A binder at this site had to cover a hydrophobic strip between two helices while accommodating the acidic and basic side chains around it. The target was a four helix bundle protein from a Candidatus Lokiarchaeota archaeon.

Target sequence: MAWGGSLNKNGTKYYRIIRSVEKTIRCLEDLKPIFEEEEQKTLEKTIQIIVDYIDSLTESAARKEDKE

Starting nanobody: QVQLVESGGGSVQAGGSLRLSCAASGSISSFGQVGWFRQAPGKEREGVAALIVKSGSTYYANSVKGRFTVSLDNAKNTVYLQMNSLKPEDTALYYCAAAKLKNIDPLDPELYAYWGQGTQVTVSA

Structure prediction before any mutation:
Amino acid sequence: MAWGGSLNKNGTKYYRIIRSVEKTIRCLEDLKPIFEEEEQKTLEKTIQIIVDYIDSLTESAARKEDKE
Amino acid sequence: QVQLVESGGGSVQAGGSLRLSCAASGSISSFGQVGWFRQAPGKEREGVAALIVKSGSTYYANSVKGRFTVSLDNAKNTVYLQMNSLKPEDTALYYCAAAKLKNIDPLDPELYAYWGQGTQVTVSA
Repeated sequence: MAWGGSLNKNGTKYYRIIRSVEKTIRCLEDLKPIFEEEEQKTLEKTIQIIVDYIDSLTESAARKEDKE
Repeated sequence: QVQLVESGGGSVQAGGSLRLSCAASGSISSFGQVGWFRQAPGKEREGVAALIVKSGSTYYANSVKGRFTVSLDNAKNTVYLQMNSLKPEDTALYYCAAAKLKNIDPLDPELYAYWGQGTQVTVSA
């Protein structure tokens, strides 16, 4: 693992969080057809906000590791 | 609901080539990363090659670097794995996978939630 399990001591927590969020998004997408079309669109937008934020945190973690 | 379907597997002799395809039923541009994984009998699933959708950056397991190439055709909603100079140890069931999140270890199968059914690749000596 390129920057792996001791990602400045918090790498294991980071991986657990990413794995959990990814699975949660998949579950929400599996449930999407239960909702009306407008709620489905709202869920899609919400998922995108979550993805954008988490991806931003991932970029910050990667840059911090590069400086060390 | 996105479905991933692999194709292009088969039997070849060592030194041969195969090209695997992974067709997505939904937009691949909605994912952060896509990858190819493989599992040989009695072994754990391992990452082979991955691609970050937005940047086009690629990652490879050391055992396949220089021999395999992952690519993405957004217009066809298809991910490819070009496999050259195949060896018997490349024999495995190959899976296409995708994740909504981009992550720092694109070859870790635990970080992918969308999986295909797999296509068999067999390389004889």

All structures and binding effects here came from prediction, not measurement. Numbering is sequential along each chain: residues 99 to 114 belong to the binder's CDR3, and lower numbers are the target's unless assigned to the binder.

At the outset, Leu101 lay against target Ile18, Val21, Val51 and Ile54, flanked by salt bridges from Lys100 to Glu29 and Lys102 to Glu59. Each design was made from the best so far, its parent.

Carrying p.Ala99Arg, the nanobody was predicted to bind better than the starting design. Alanine had only grazed target Glu22, whereas the longer arginine packed against it, plausibly helped by their opposite charges. Asn103 also gained hydrogen bonds to Thr58 and the Asp55 backbone. This became the parent.

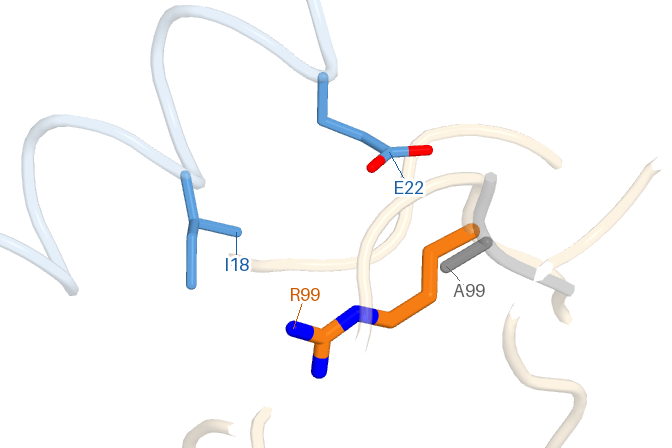
Binder p.Ala99Arg, with the old side chain gray, the new one orange, and target Ile18 and Glu22 blue. The close-ups each come from a single predicted structure, whose polar contacts are dashed; some don't hold up in repeat predictions, and the text doesn't count them.

For p.Asp105Tyr, the computed verdict was an impaired binder. The ring packed against target Tyr15, which aspartate had only brushed, but Asn103 lost its hold on Thr58, perhaps the greater cost.

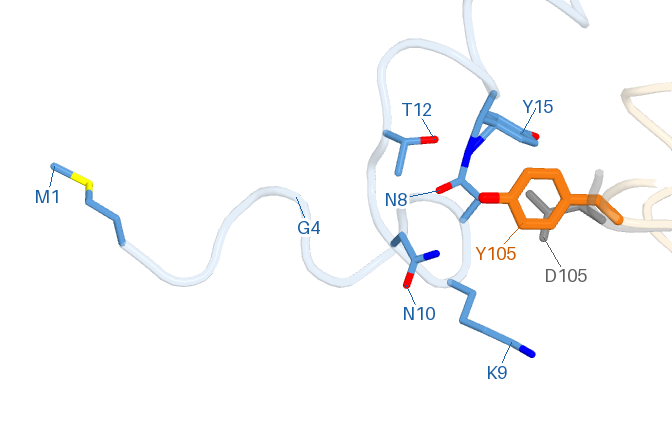
Binder p.Asp105Tyr with target Gly4, Lys9 and Tyr15.

The prediction for p.Glu110Leu was essentially no change in binding, and the parent stayed. Charged or hydrophobic, this side chain scarcely reached target Tyr15 and Arg19.

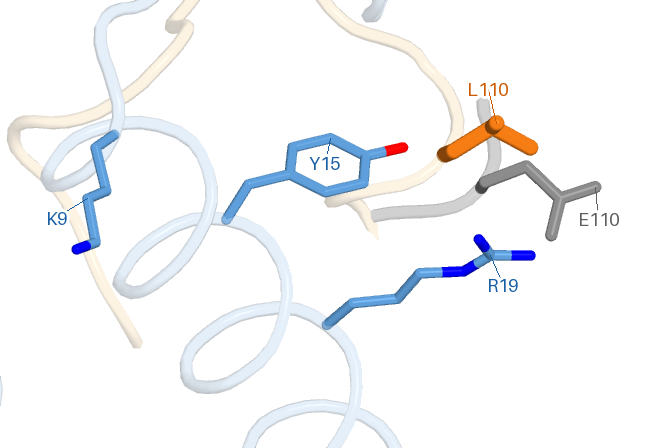
Binder p.Glu110Leu with target Lys9, Tyr15 and Arg19.

Our calculations indicated that p.Lys102Asn, p.Pro106Tyr, p.Glu110Tyr and p.Leu111Asp together disfavored complex formation. Tyr110 reached target Arg19 and Lys23, but Asp111 exchanged leucine's packing against Tyr15, Ile18 and Arg19 for a salt bridge to Arg19. The binder shifted, and Asn103 lost its hydrogen bonds. The new contacts apparently did not compensate.

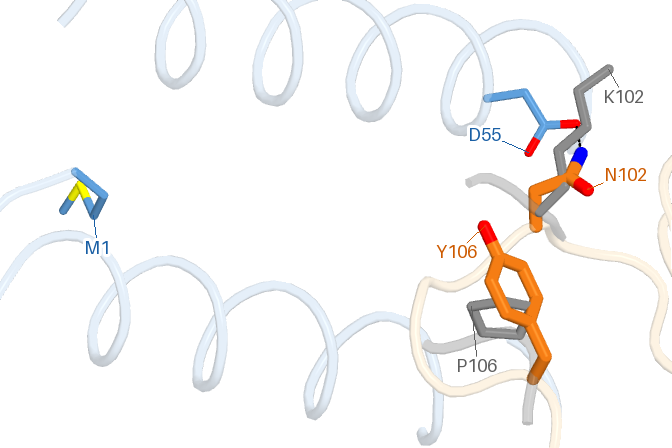
Binder p.Lys102Asn and p.Pro106Tyr with target Met1 and Asp55.

Predicted binding after p.Ile104Leu was greatly reduced. Leucine kept target Ile18 but traded Thr58 for Trp3 and Tyr15, while Leu101 lost Ile18 and Tyr114 its hydrogen bond to Glu29. Moving the side chain's branch may have unsettled this parent's loop.

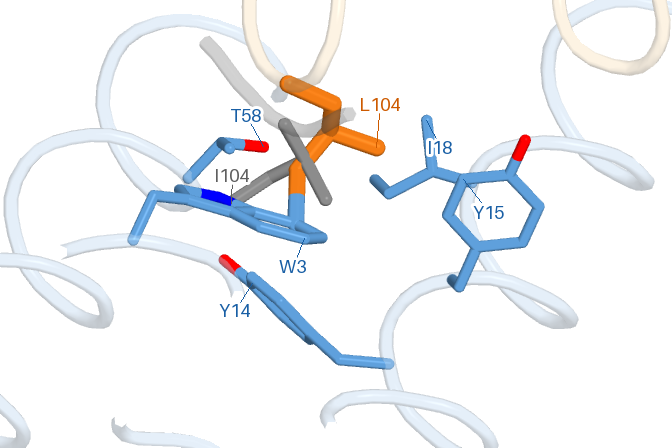
Binder p.Ile104Leu with target Trp3, Tyr15, Ile18 and Thr58.

With p.Leu111Ile, modelled binding fell far below the parent's. Leucine had spanned target Tyr15, Ile18 and Arg19, whereas isoleucine held only Tyr15, suggesting that shape mattered beyond hydrophobicity.

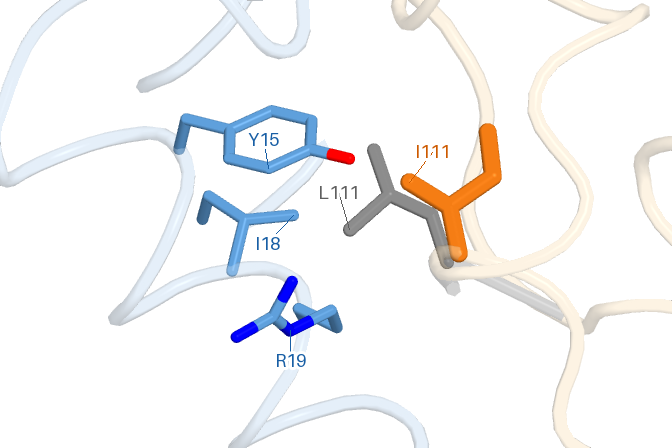
Binder p.Leu111Ile with target Tyr15, Ile18 and Arg19.

The p.Ala113Val design was computed to be a much poorer binder. Valine kept alanine's contacts with target Glu22 and Arg26 and added Lys23, but Tyr114 lost its hydrogen bond to Glu29 and Asn103 lost packing. Branching close to the backbone may have strained the loop.

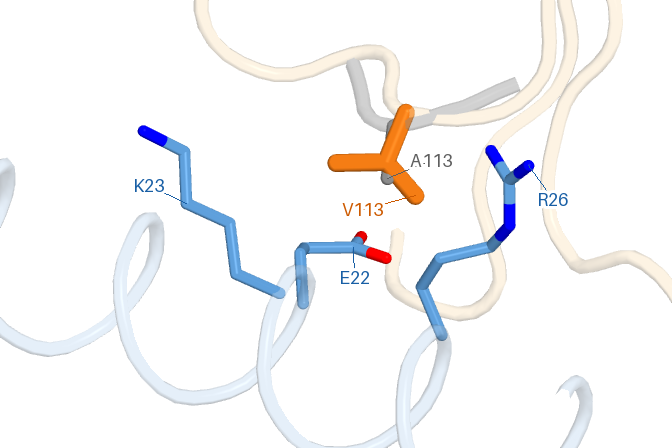
Binder p.Ala113Val with target Glu22, Lys23 and Arg26.

For p.Arg99Gly, p.Glu110Ser, p.Leu111Phe and p.Tyr114Arg together, the predicted call was sharply reduced binding. Three of the replaced residues had packed against the helix running from target Tyr15 to Arg26. The variant could not be placed reliably, leaving no new contacts to interpret.

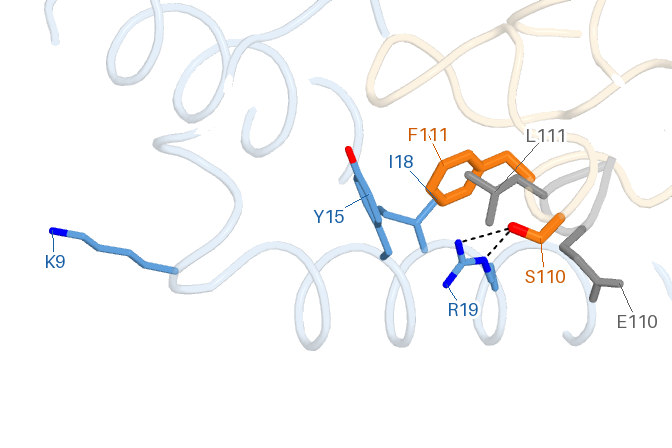
Binder p.Leu111Phe and p.Glu110Ser with target Tyr15, Ile18 and Arg19.

By our calculations, combining p.Lys100Arg, p.Leu101Phe, p.Asp108Glu and p.Tyr114Ile strongly disfavored the complex. Arg100 added polar contacts with target Glu44 and Gln48. However, Phe101 occupied the hydrophobic strip without leucine's backbone hydrogen bond to Glu22, and Ile114 gave up tyrosine's packing against Arg26 and bond to Glu29. Either loss could have contributed.

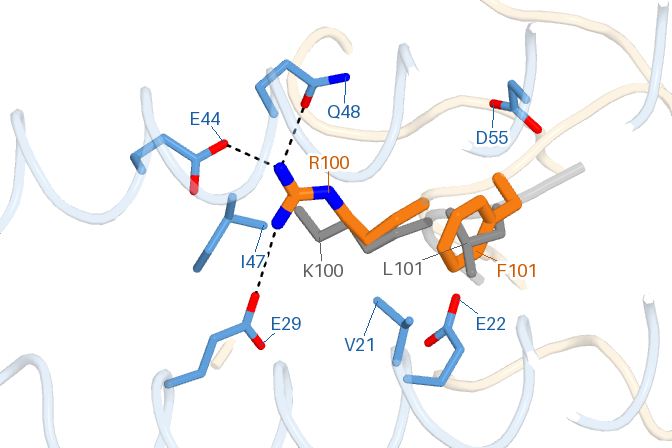
Binder p.Leu101Phe and p.Lys100Arg with target Val21, Glu22, Glu29 and Glu44.

After p.Gln33Ile in the binder's CDR1, predicted binding improved. Neither residue made steady contact with the target, so the effect was presumably indirect. Lys102 regained its salt bridge to Glu59 while Arg99 and Ile104 lost some packing, which offered no clear explanation. This became the parent.

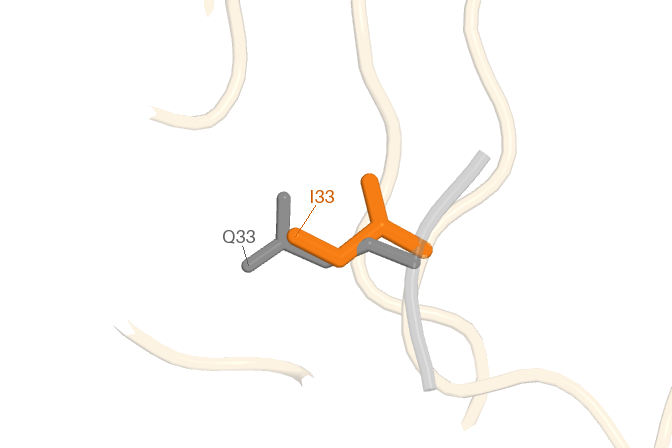
Binder p.Gln33Ile, with no target residue close enough to draw.

Carrying p.Arg99Ser, p.Leu101Gly, p.Asn103Val and p.Asp105Trp, the nanobody was predicted to bind far worse than its parent. No dependable arrangement of the complex emerged. Glycine removed the side chain that had filled the hydrophobic strip, and valine could not reproduce asparagine's hydrogen bonds to target Asp55 and Thr58. Both were plausible causes, though neither was tested alone.

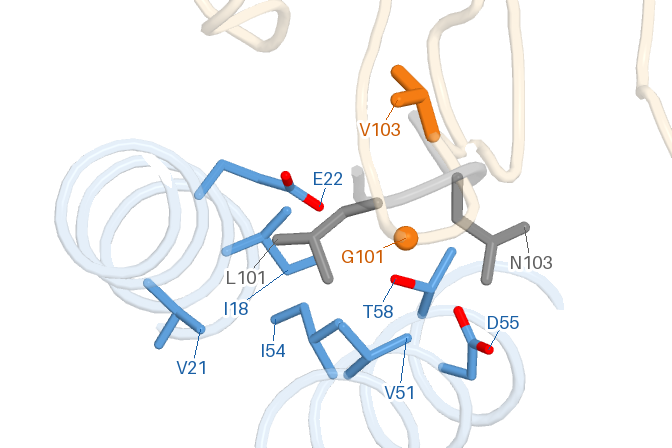
Binder p.Leu101Gly and p.Asn103Val with target Ile18, Val21, Val51, Ile54, Asp55 and Thr58.

For p.Tyr59Lys in the binder's CDR2, the computed verdict was a roughly equivalent binder, and the parent was retained. Lysine made a salt bridge to target Asp66 where tyrosine had no steady contact, but exposed ion pairs often barely repay the cost of shedding water.

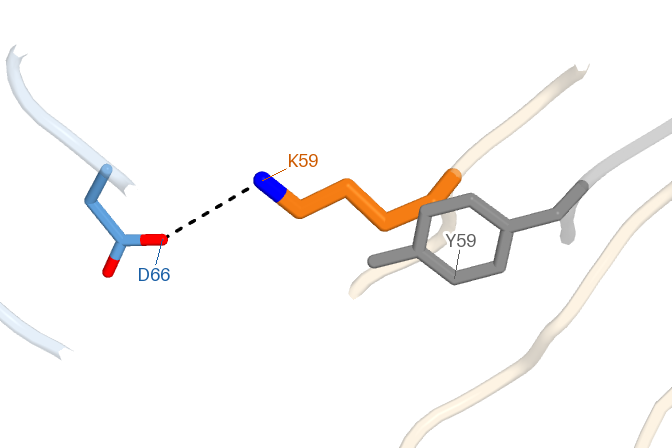
Binder p.Tyr59Lys with target Asp66.

Together, p.Ile104Val, p.Asp105Tyr, p.Ala113Trp and p.Tyr114Trp were expected to reduce binding. Packing actually spread, with Val104 reaching target Thr58, Tyr105 reaching Tyr15 and Trp113 reaching Lys23. However, Trp114 lacked tyrosine's hydrogen bond to Glu29, and Lys102 switched its salt bridge from Glu59 to Asp55. The extra packing may not have covered those polar changes.

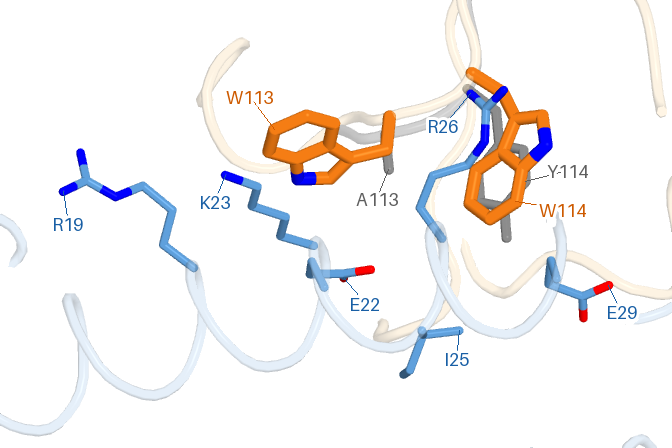
Binder p.Ala113Trp and p.Tyr114Trp with target Glu22, Lys23, Arg26 and Glu29.

Our calculations indicated that p.Lys100Asn, p.Leu101Ile, p.Asn103Tyr and p.Leu111Glu heavily disfavored complex formation. The binder's position was too uncertain for contacts to be read. The mutations removed the charge paired with target Glu29, reshaped the central hydrophobic anchor, replaced the asparagine bonded to Thr58 and put a carboxylate where leucine had packed, so several losses probably compounded.

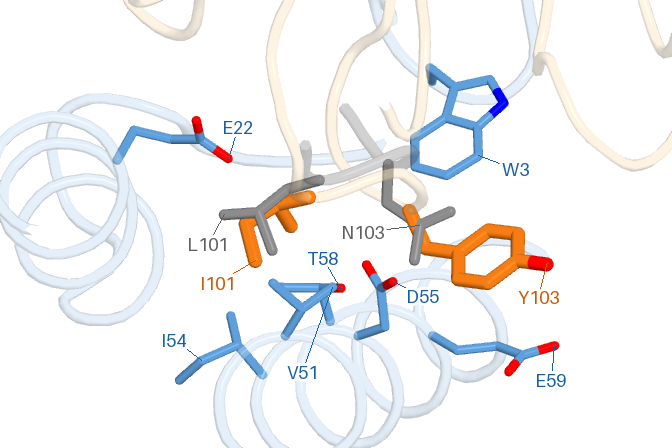
Binder p.Leu101Ile and p.Asn103Tyr with target Glu22, Val51, Ile54, Asp55 and Thr58.

Modelled binding after p.Arg99Ser alone was much reduced. Arginine had only skimmed target Ile18 and Glu22 in this parent, and serine made a hydrogen bond to Glu22. Yet Lys100 and Leu101 both lost their backbone hydrogen bonds to that glutamate, and Lys102 its salt bridge to Glu59. Serine may have drawn Glu22 away from more valuable partners.

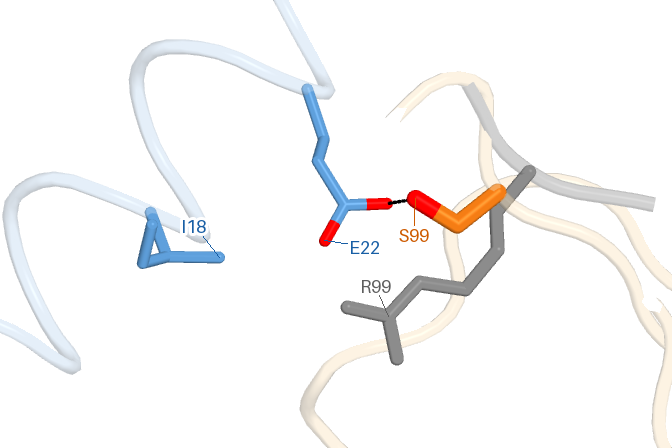
Binder p.Arg99Ser with target Ile18 and Glu22.

Carrying p.Ile104Leu, p.Asp105Tyr, p.Glu110Leu and p.Ala113Arg, the nanobody was predicted to bind better than its parent. Where isoleucine had packed only against target Ile18, Leu104 also engaged Tyr14, Thr58, Ala61 and Ala62. Tyr105 lay against Tyr15 and Ile18 and hydrogen bonded to the Gly11 backbone. Arg113 added Lys23 to alanine's contacts, Leu110 stayed marginal, and Arg99 gained a salt bridge to Glu22. Leu104 and Tyr105 had each been unfavorable alone in an earlier parent, so their fit here probably depended on each other or on the other mutations present. This became the parent.

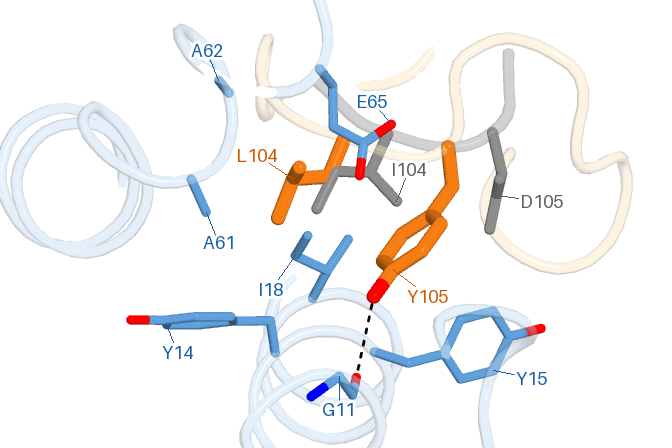
Binder p.Ile104Leu and p.Asp105Tyr with target Gly11, Tyr14, Tyr15, Ile18, Ala61 and Ala62.

For p.Asn103Gly, p.Leu104Ile, p.Tyr105Asp and p.Arg113Gly, the computed verdict was a severely impaired binder. Positions 103 to 105 lost their hydrogen bonds and close packing across both helices, and Gly113 retained only the backbone bond to target Arg26. The salt bridges from Arg99 and Lys102 also disappeared, suggesting a wider loosening of the loop.

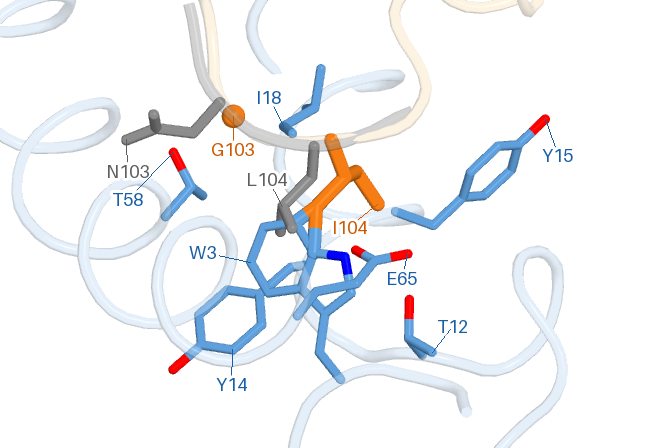
Binder p.Leu104Ile and p.Asn103Gly with target Tyr14, Tyr15, Ile18 and Thr58.

The best design overall carried p.Gln33Ile, p.Ala99Arg, p.Ile104Leu, p.Asp105Tyr, p.Glu110Leu and p.Ala113Arg. It was predicted to bind far better than the starting nanobody, with a confidently modelled interface.

Final nanobody: QVQLVESGGGSVQAGGSLRLSCAASGSISSFGIVGWFRQAPGKEREGVAALIVKSGSTYYANSVKGRFTVSLDNAKNTVYLQMNSLKPEDTALYYCAARKLKNLYPLDPLLYRYWGQGTQVTVSA

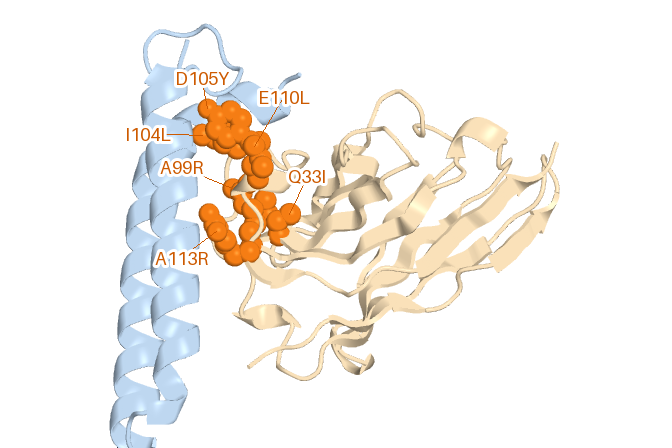
The final complex, with the target pale blue, the binder pale orange, and side chains that differ from the start as orange spheres.

The predictions favored an interface carried by CDR3, with Leu101 between the helices and Leu111 across target Tyr15, Ile18 and Arg19. Around these anchors, they favored basic side chains at 99, 100 and 102 facing Glu22, Glu29 and Glu59, Asn103 bonded to Asp55 and Thr58, and Tyr114 bonded to Glu29. Leu104 and Tyr105 extended the packing, but were favored only as a set with Leu110 and Arg113, while binder Ile33 apparently helped indirectly. The predictions argued against beta branching at 111 or 113, serine at 99, and combinations that disturbed the leucine anchors or the backbone hydrogen bonds to Glu22.